# Side-chain changes in a minibinder against a bacterial ABM domain-containing protein

The target was a bacterial ABM domain-containing protein: MTIRVLMVRKMPRLFGGMEADLLPQLVPLLEDARELAFRQPGYISGETMRNVADPYEYLVISTWKSIEDWERWFAKPERKEIEGKIDSVLGVPTEYRVYSYD

The starting design was a 70-residue minibinder: DWYERRERRLERKMRRAERDFAESRRLKRRAARMIRRGDDPREIMRTAEEAGRLAREAFFLAVFVLMQGM

All structures and binding outcomes described here were computed, and none was measured.

## Step 1: R6H/F60D

R6H/F60D scored below the starting design, which served as the first reference. Binder Arg6, in helix 1, had no lasting target contact, whereas Phe60, in helix 2, lay against target Pro55 and Tyr56 and made a backbone hydrogen bond to Tyr58. The variant could not be placed reliably. A carboxylate probably suited that largely nonpolar patch poorly, though neither change was tested alone.

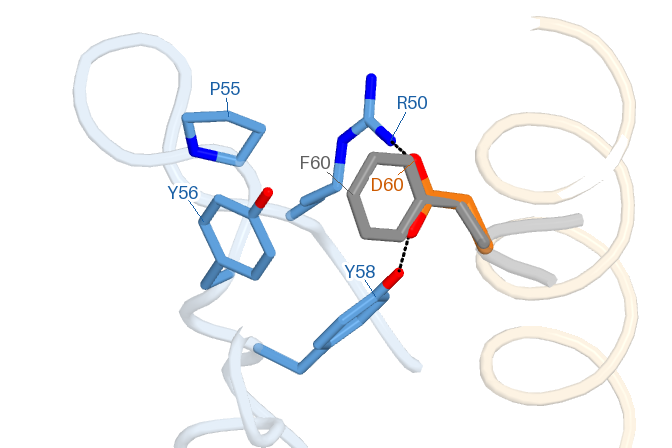
F60D beside target Pro55, Tyr56 and Tyr58, with the old side chain gray, the new one orange and target residues blue. Each close-up shows one of several predicted models, with close polar atoms joined by dashes; the text counts only contacts that most of the models share.

## Step 2: W2R/A55S

W2R/A55S was predicted to be harmless but no improvement, and was not kept. Binder position 2 made no persistent contact with either side chain. In helix 2, Ala55 had grazed target Gly17 and Ala20; serine added a hydrogen bond to the Gly17 backbone without evident benefit.

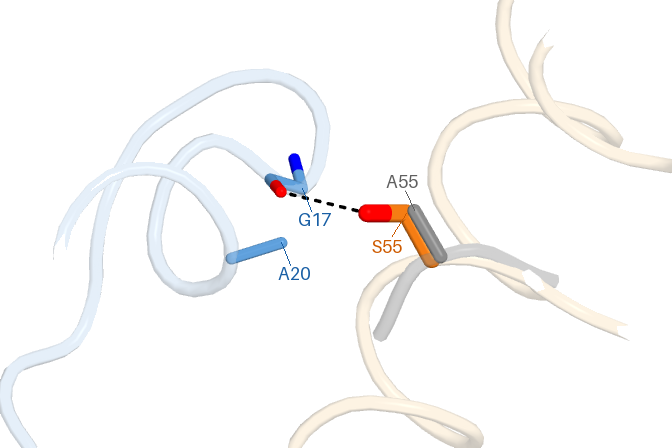
A55S near target Gly17 and Ala20.

## Step 3: F64W/M70Q

The predicted effect of F64W/M70Q was neutral, leaving the reference unchanged. Either aromatic ring at binder position 64 rested on target Tyr58. At the binder's tail, Met70 had contacted target Leu30 and Arg34; glutamine kept Arg34 and hydrogen-bonded to Arg9 and the Leu30 backbone. Binder Gln68 meanwhile lost its hold on target Thr48, possibly offsetting those bonds.

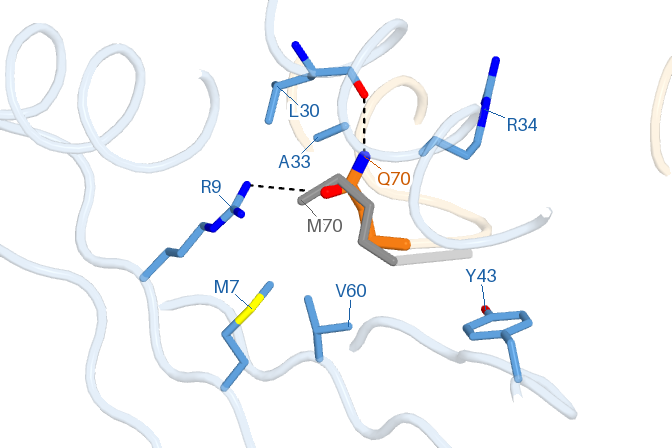
M70Q among target Arg9, Leu30 and Arg34.

## Step 4: F21L

F21L outperformed the starting design in silico and became the reference. In binder helix 1, Phe21 had pressed against target Ala20 and Leu23, which leucine only brushed. Binder Ala55 gained contact with target Gly17, while binder Gln68 loosened from target Thr48. The smaller side chain may have let the helices settle better, but the contacts gave no clear explanation.

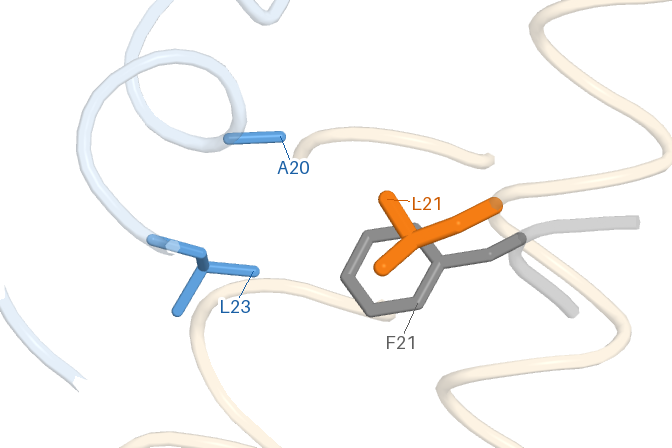
F21L facing target Ala20 and Leu23.

## Step 5: L21R/K28E

L21R/K28E was predicted to be harmful and was dropped. Binder Arg21 made more contact than leucine had, including a hydrogen bond to the target Ala20 backbone and a salt bridge with target Asp21. Binder Lys28 had skimmed that aspartate, while Glu28 made no regular contact. The cost of stripping water from arginine, or repulsion between the acids, may have outweighed the new bonds.

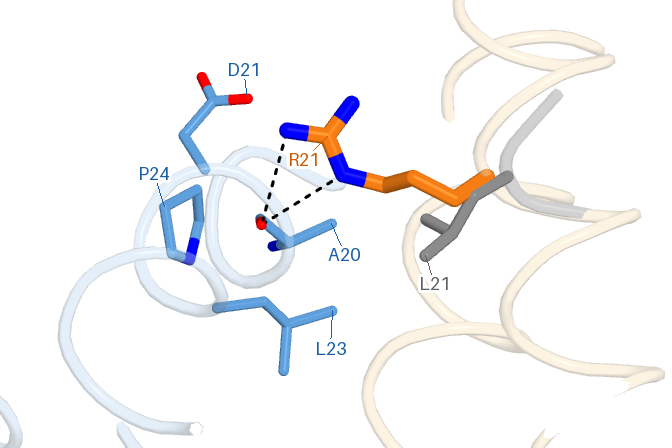
L21R with target Ala20, Asp21 and Leu23.

## Step 6: L21M

L21M underperformed the reference in silico. Methionine sat more firmly on target Ala20 but no longer reached Leu23, and binder Ala55 lost its packing against target Gly17. Compact leucine, which was retained, perhaps allowed a better fit than the longer or bulkier alternatives.

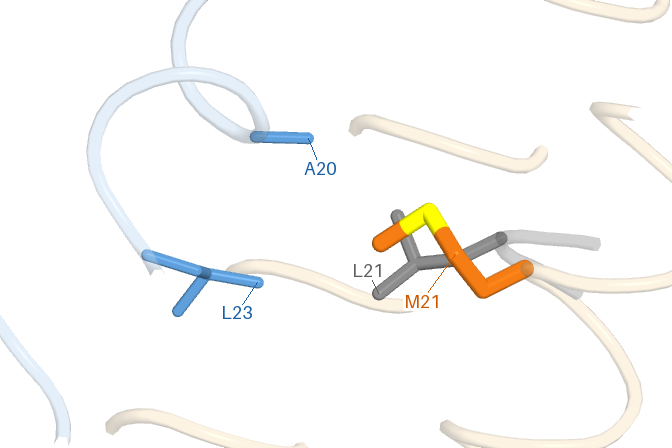
L21M next to target Ala20 and Leu23.

## Step 7: A55L

A55L had a negative predicted effect, so alanine stayed. Leucine extended this position's contacts from target Gly17 to Glu19 and Ala20. Binder Phe59 and Phe60 gained target Leu14, but binder Arg56 lost target Gly17, and Phe59 lost target Ala20. The added bulk seemed to displace its neighbors.

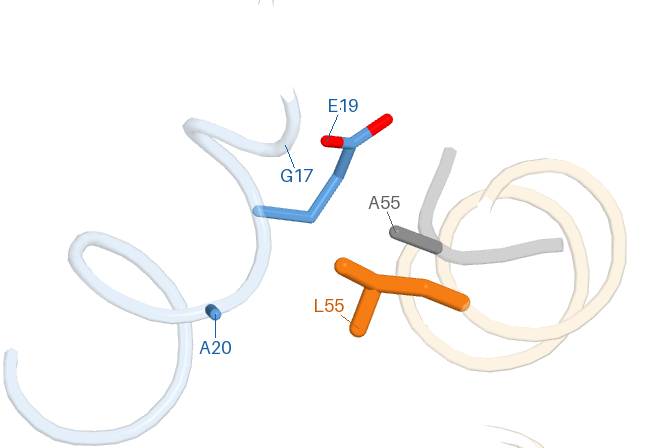
A55L against target Gly17, Glu19 and Ala20.

## Step 8: G52A/M70Q

G52A/M70Q scored level with the reference and was not carried forward. In binder helix 2, Ala52 firmed up glycine's glancing contact with target Gly16. Binder Gln70 again traded packing against target Leu30 for hydrogen bonds to its backbone and to Arg9. Such bonds often merely replace those made with water.

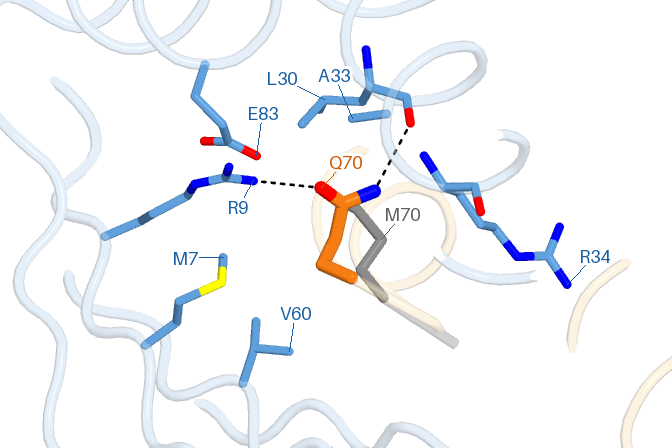
M70Q with target Arg9, Leu30, Arg34 and Val60.

## Step 9: R56I/F59K

R56I/F59K scored far below the reference and was discarded. In helix 2, binder Arg56 had formed a salt bridge with target Glu19 and a hydrogen bond to Tyr56. Binder Phe59 had nestled among target Met11, Glu19, Ala20, Leu23 and Leu26. No dependable binding mode emerged, plausibly because the pair removed an ion pair and put a charge into a mostly hydrophobic pocket.

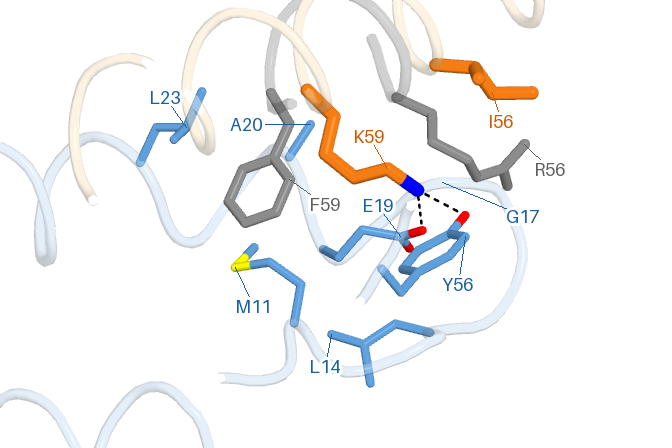
R56I/F59K amid target Met11, Glu19, Leu23 and Tyr56.

## Step 10: F59Q

The predicted effect of F59Q was strongly negative, and phenylalanine remained. Even with binder Arg56 intact, the complex could not be modelled with confidence. Glutamine is uncharged, so losing the ring's nonpolar contact with target Leu23 and Leu26 and their neighbors was the likely problem.

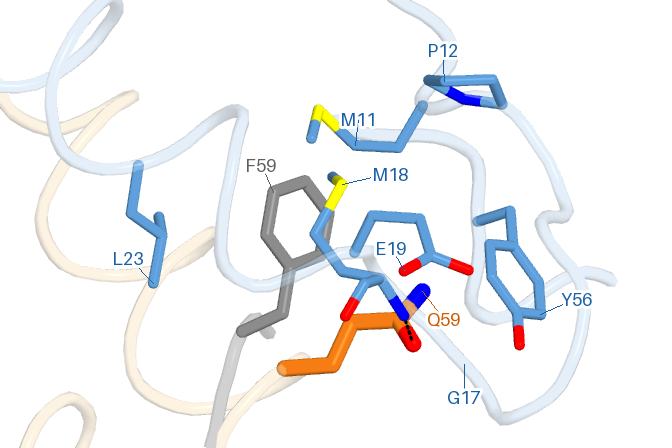
F59Q near target Met11, Pro12, Glu19 and Leu23.

## Step 11: G52S/G69A

G52S/G69A underperformed in silico and was set aside. Binder Ser52 hydrogen-bonded to the backbone of target Gly16, which glycine had only grazed. In the binder's tail, Ala69 touched target Arg34 but lacked Gly69's backbone hydrogen bond to target Tyr43. That loss may have mattered, although serine could also have been responsible.

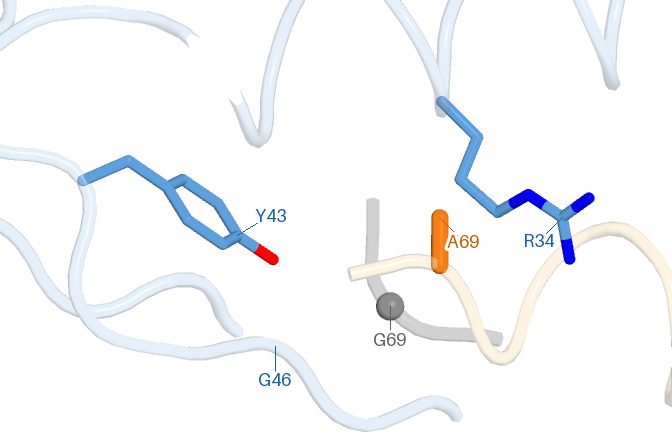
G69A beside target Arg34, Tyr43 and Gly46.

## Step 12: A55L/Q68W

A55L/Q68W was predicted to be very harmful, and the reference stood. Binder Ala55 had rested on target Gly17, and binder Gln68 had lightly touched target Arg34 and Thr48; the variant's placement was uncertain. Since A55L alone had cost less, tryptophan probably added to the damage, perhaps by crowding the target strand around Thr48.

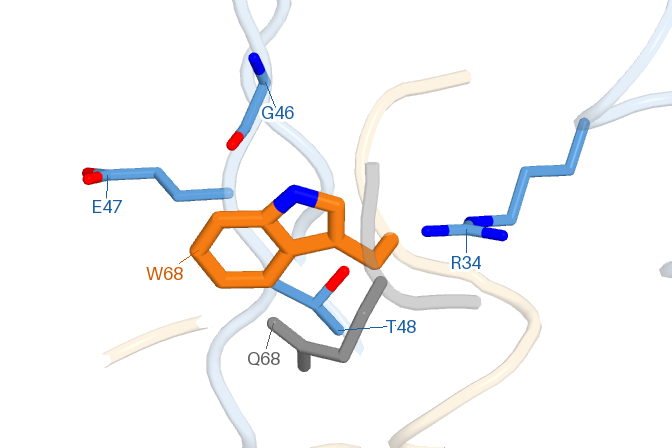
Q68W with target Arg34, Glu47 and Thr48.

## Step 13: A58G/F60L

A58G/F60L scored above the reference and replaced it, with Leu21 still in place. Binder position 58, in helix 2, had no consistent contact before or after. Leu60 preserved phenylalanine's packing against target Met11 and Tyr56 and the backbone hydrogen bond to Tyr58, but no longer leaned on Tyr58.

Elsewhere, binder Phe59 reached target Pro12, binder Met67 reached target Met11, and binder Gln68 regained its hydrogen bond to the target Thr48 backbone. Trimming bulk may have seated helix 2 better, though neither change could be credited separately.

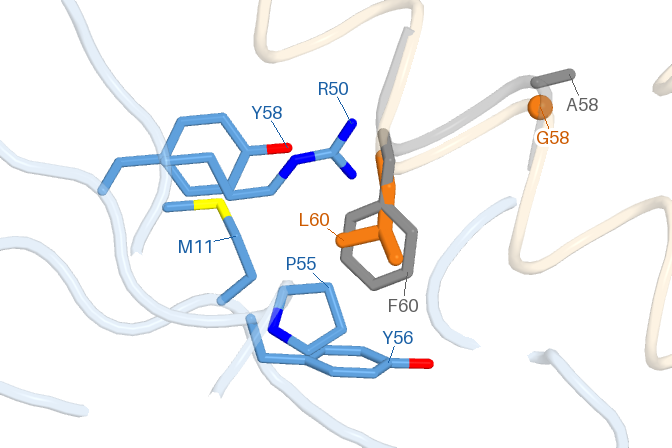
A58G/F60L with target Met11, Tyr56 and Tyr58.

## Step 14: A62M/G69W

For A62M/G69W the predicted effect was positive, and both changes joined the reference. In binder helix 2, Met62 contacted target Leu23, as alanine had, but offered more nonpolar surface. Binder Trp69 lay against target Arg34 while keeping the backbone hydrogen bond to Tyr43 that Ala69 had lacked. Aromatic rings pair well with arginine, so either change could have helped. Binder Arg6 also gained a hydrogen bond to the target Gly46 backbone.

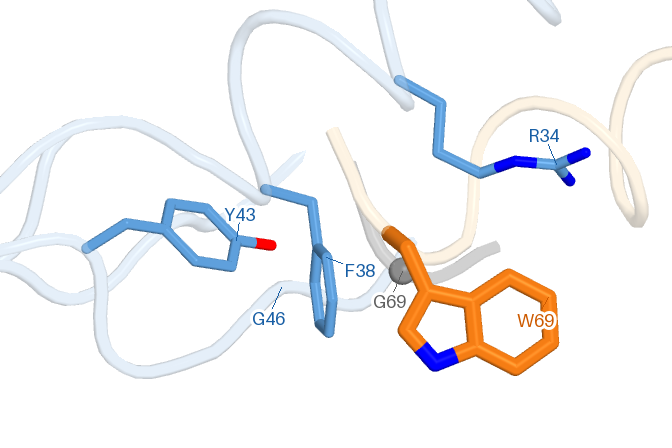
G69W alongside target Arg34, Phe38 and Tyr43.

## Step 15: F59R

F59R underperformed by a wide margin in silico and was not adopted. Phenylalanine had been surrounded by target Pro12, Glu19, Ala20, Leu23 and Leu26, whereas arginine yielded no trustworthy complex. Despite the nearby glutamate, this pocket apparently called for a hydrophobic group, consistent with the lysine and glutamine variants.

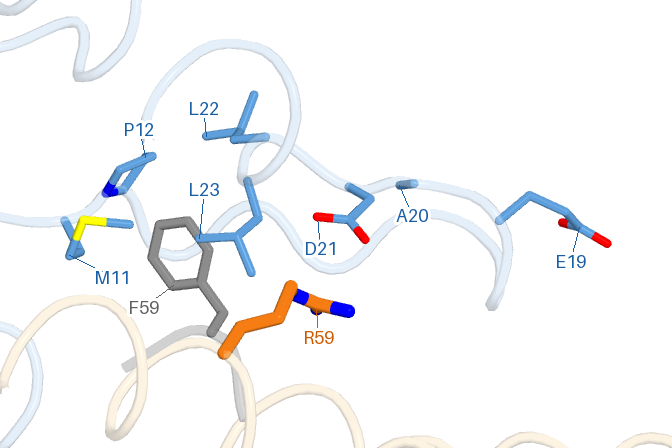
F59R among target Pro12, Glu19, Ala20 and Leu23.

## Step 16: A55Y

A55Y scored below the reference, which kept alanine. Instead of resting on target Gly17, tyrosine reached Leu14 and Asp21, hydrogen-bonding to the latter and to the Leu22 backbone. Binder Arg56 and Phe59 both gained target Leu14 and lost packing against Glu19. As with leucine, a large side chain here appeared to rearrange neighboring contacts unfavorably.

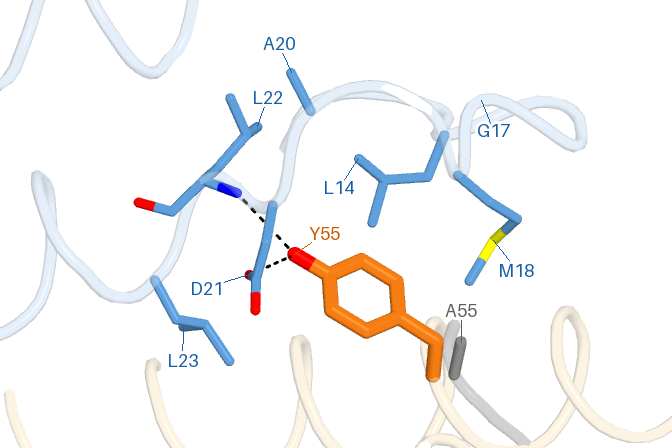
A55Y near target Leu14, Gly17, Asp21 and Leu22.

## The final design: F21L/A58G/F60L/A62M/G69W

The best design came from step 14 and far outperformed the start in silico, with a confidently predicted interface: DWYERRERRLERKMRRAERDLAESRRLKRRAARMIRRGDDPREIMRTAEEAGRLAREGFLLMVFVLMQWM

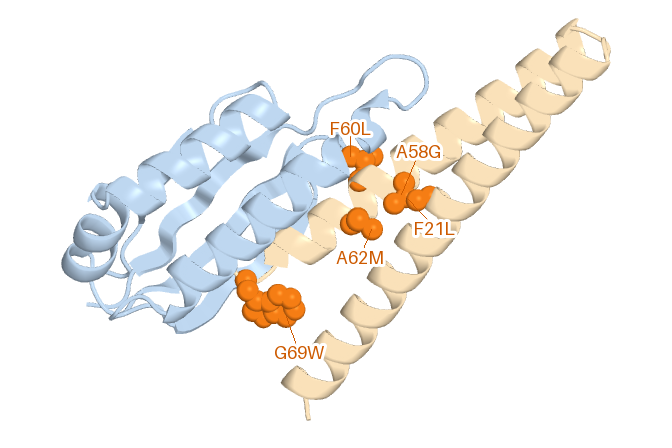
The whole final complex, with the target pale blue, the binder pale orange and side chains that differ from the start as orange spheres.

## What the predictions favored

The modelled interface rested mainly on binder helix 2. Its clearest requirement was Phe59 in the pocket by target Leu23 and Leu26. Binder Val63, Phe64, Leu66 and Met67 continued the nonpolar face across target Met11, Val27, Leu30 and Tyr58, although none was varied alone. The predictions also favored leucine at binder position 21, Leu60 together with Gly58, and Met62 together with Trp69, whose backbone stayed hydrogen-bonded to target Tyr43.

They argued against polar or charged residues at binder position 59 and against bulk at position 55, where alanine or serine fitted beside target Gly17. Aspartate at binder position 60 and tryptophan at 68 also looked worth avoiding, on the weaker evidence of paired changes. Overall, the predictions favored hydrophobic side chains sized to the available space over extra hydrogen bonds or salt bridges.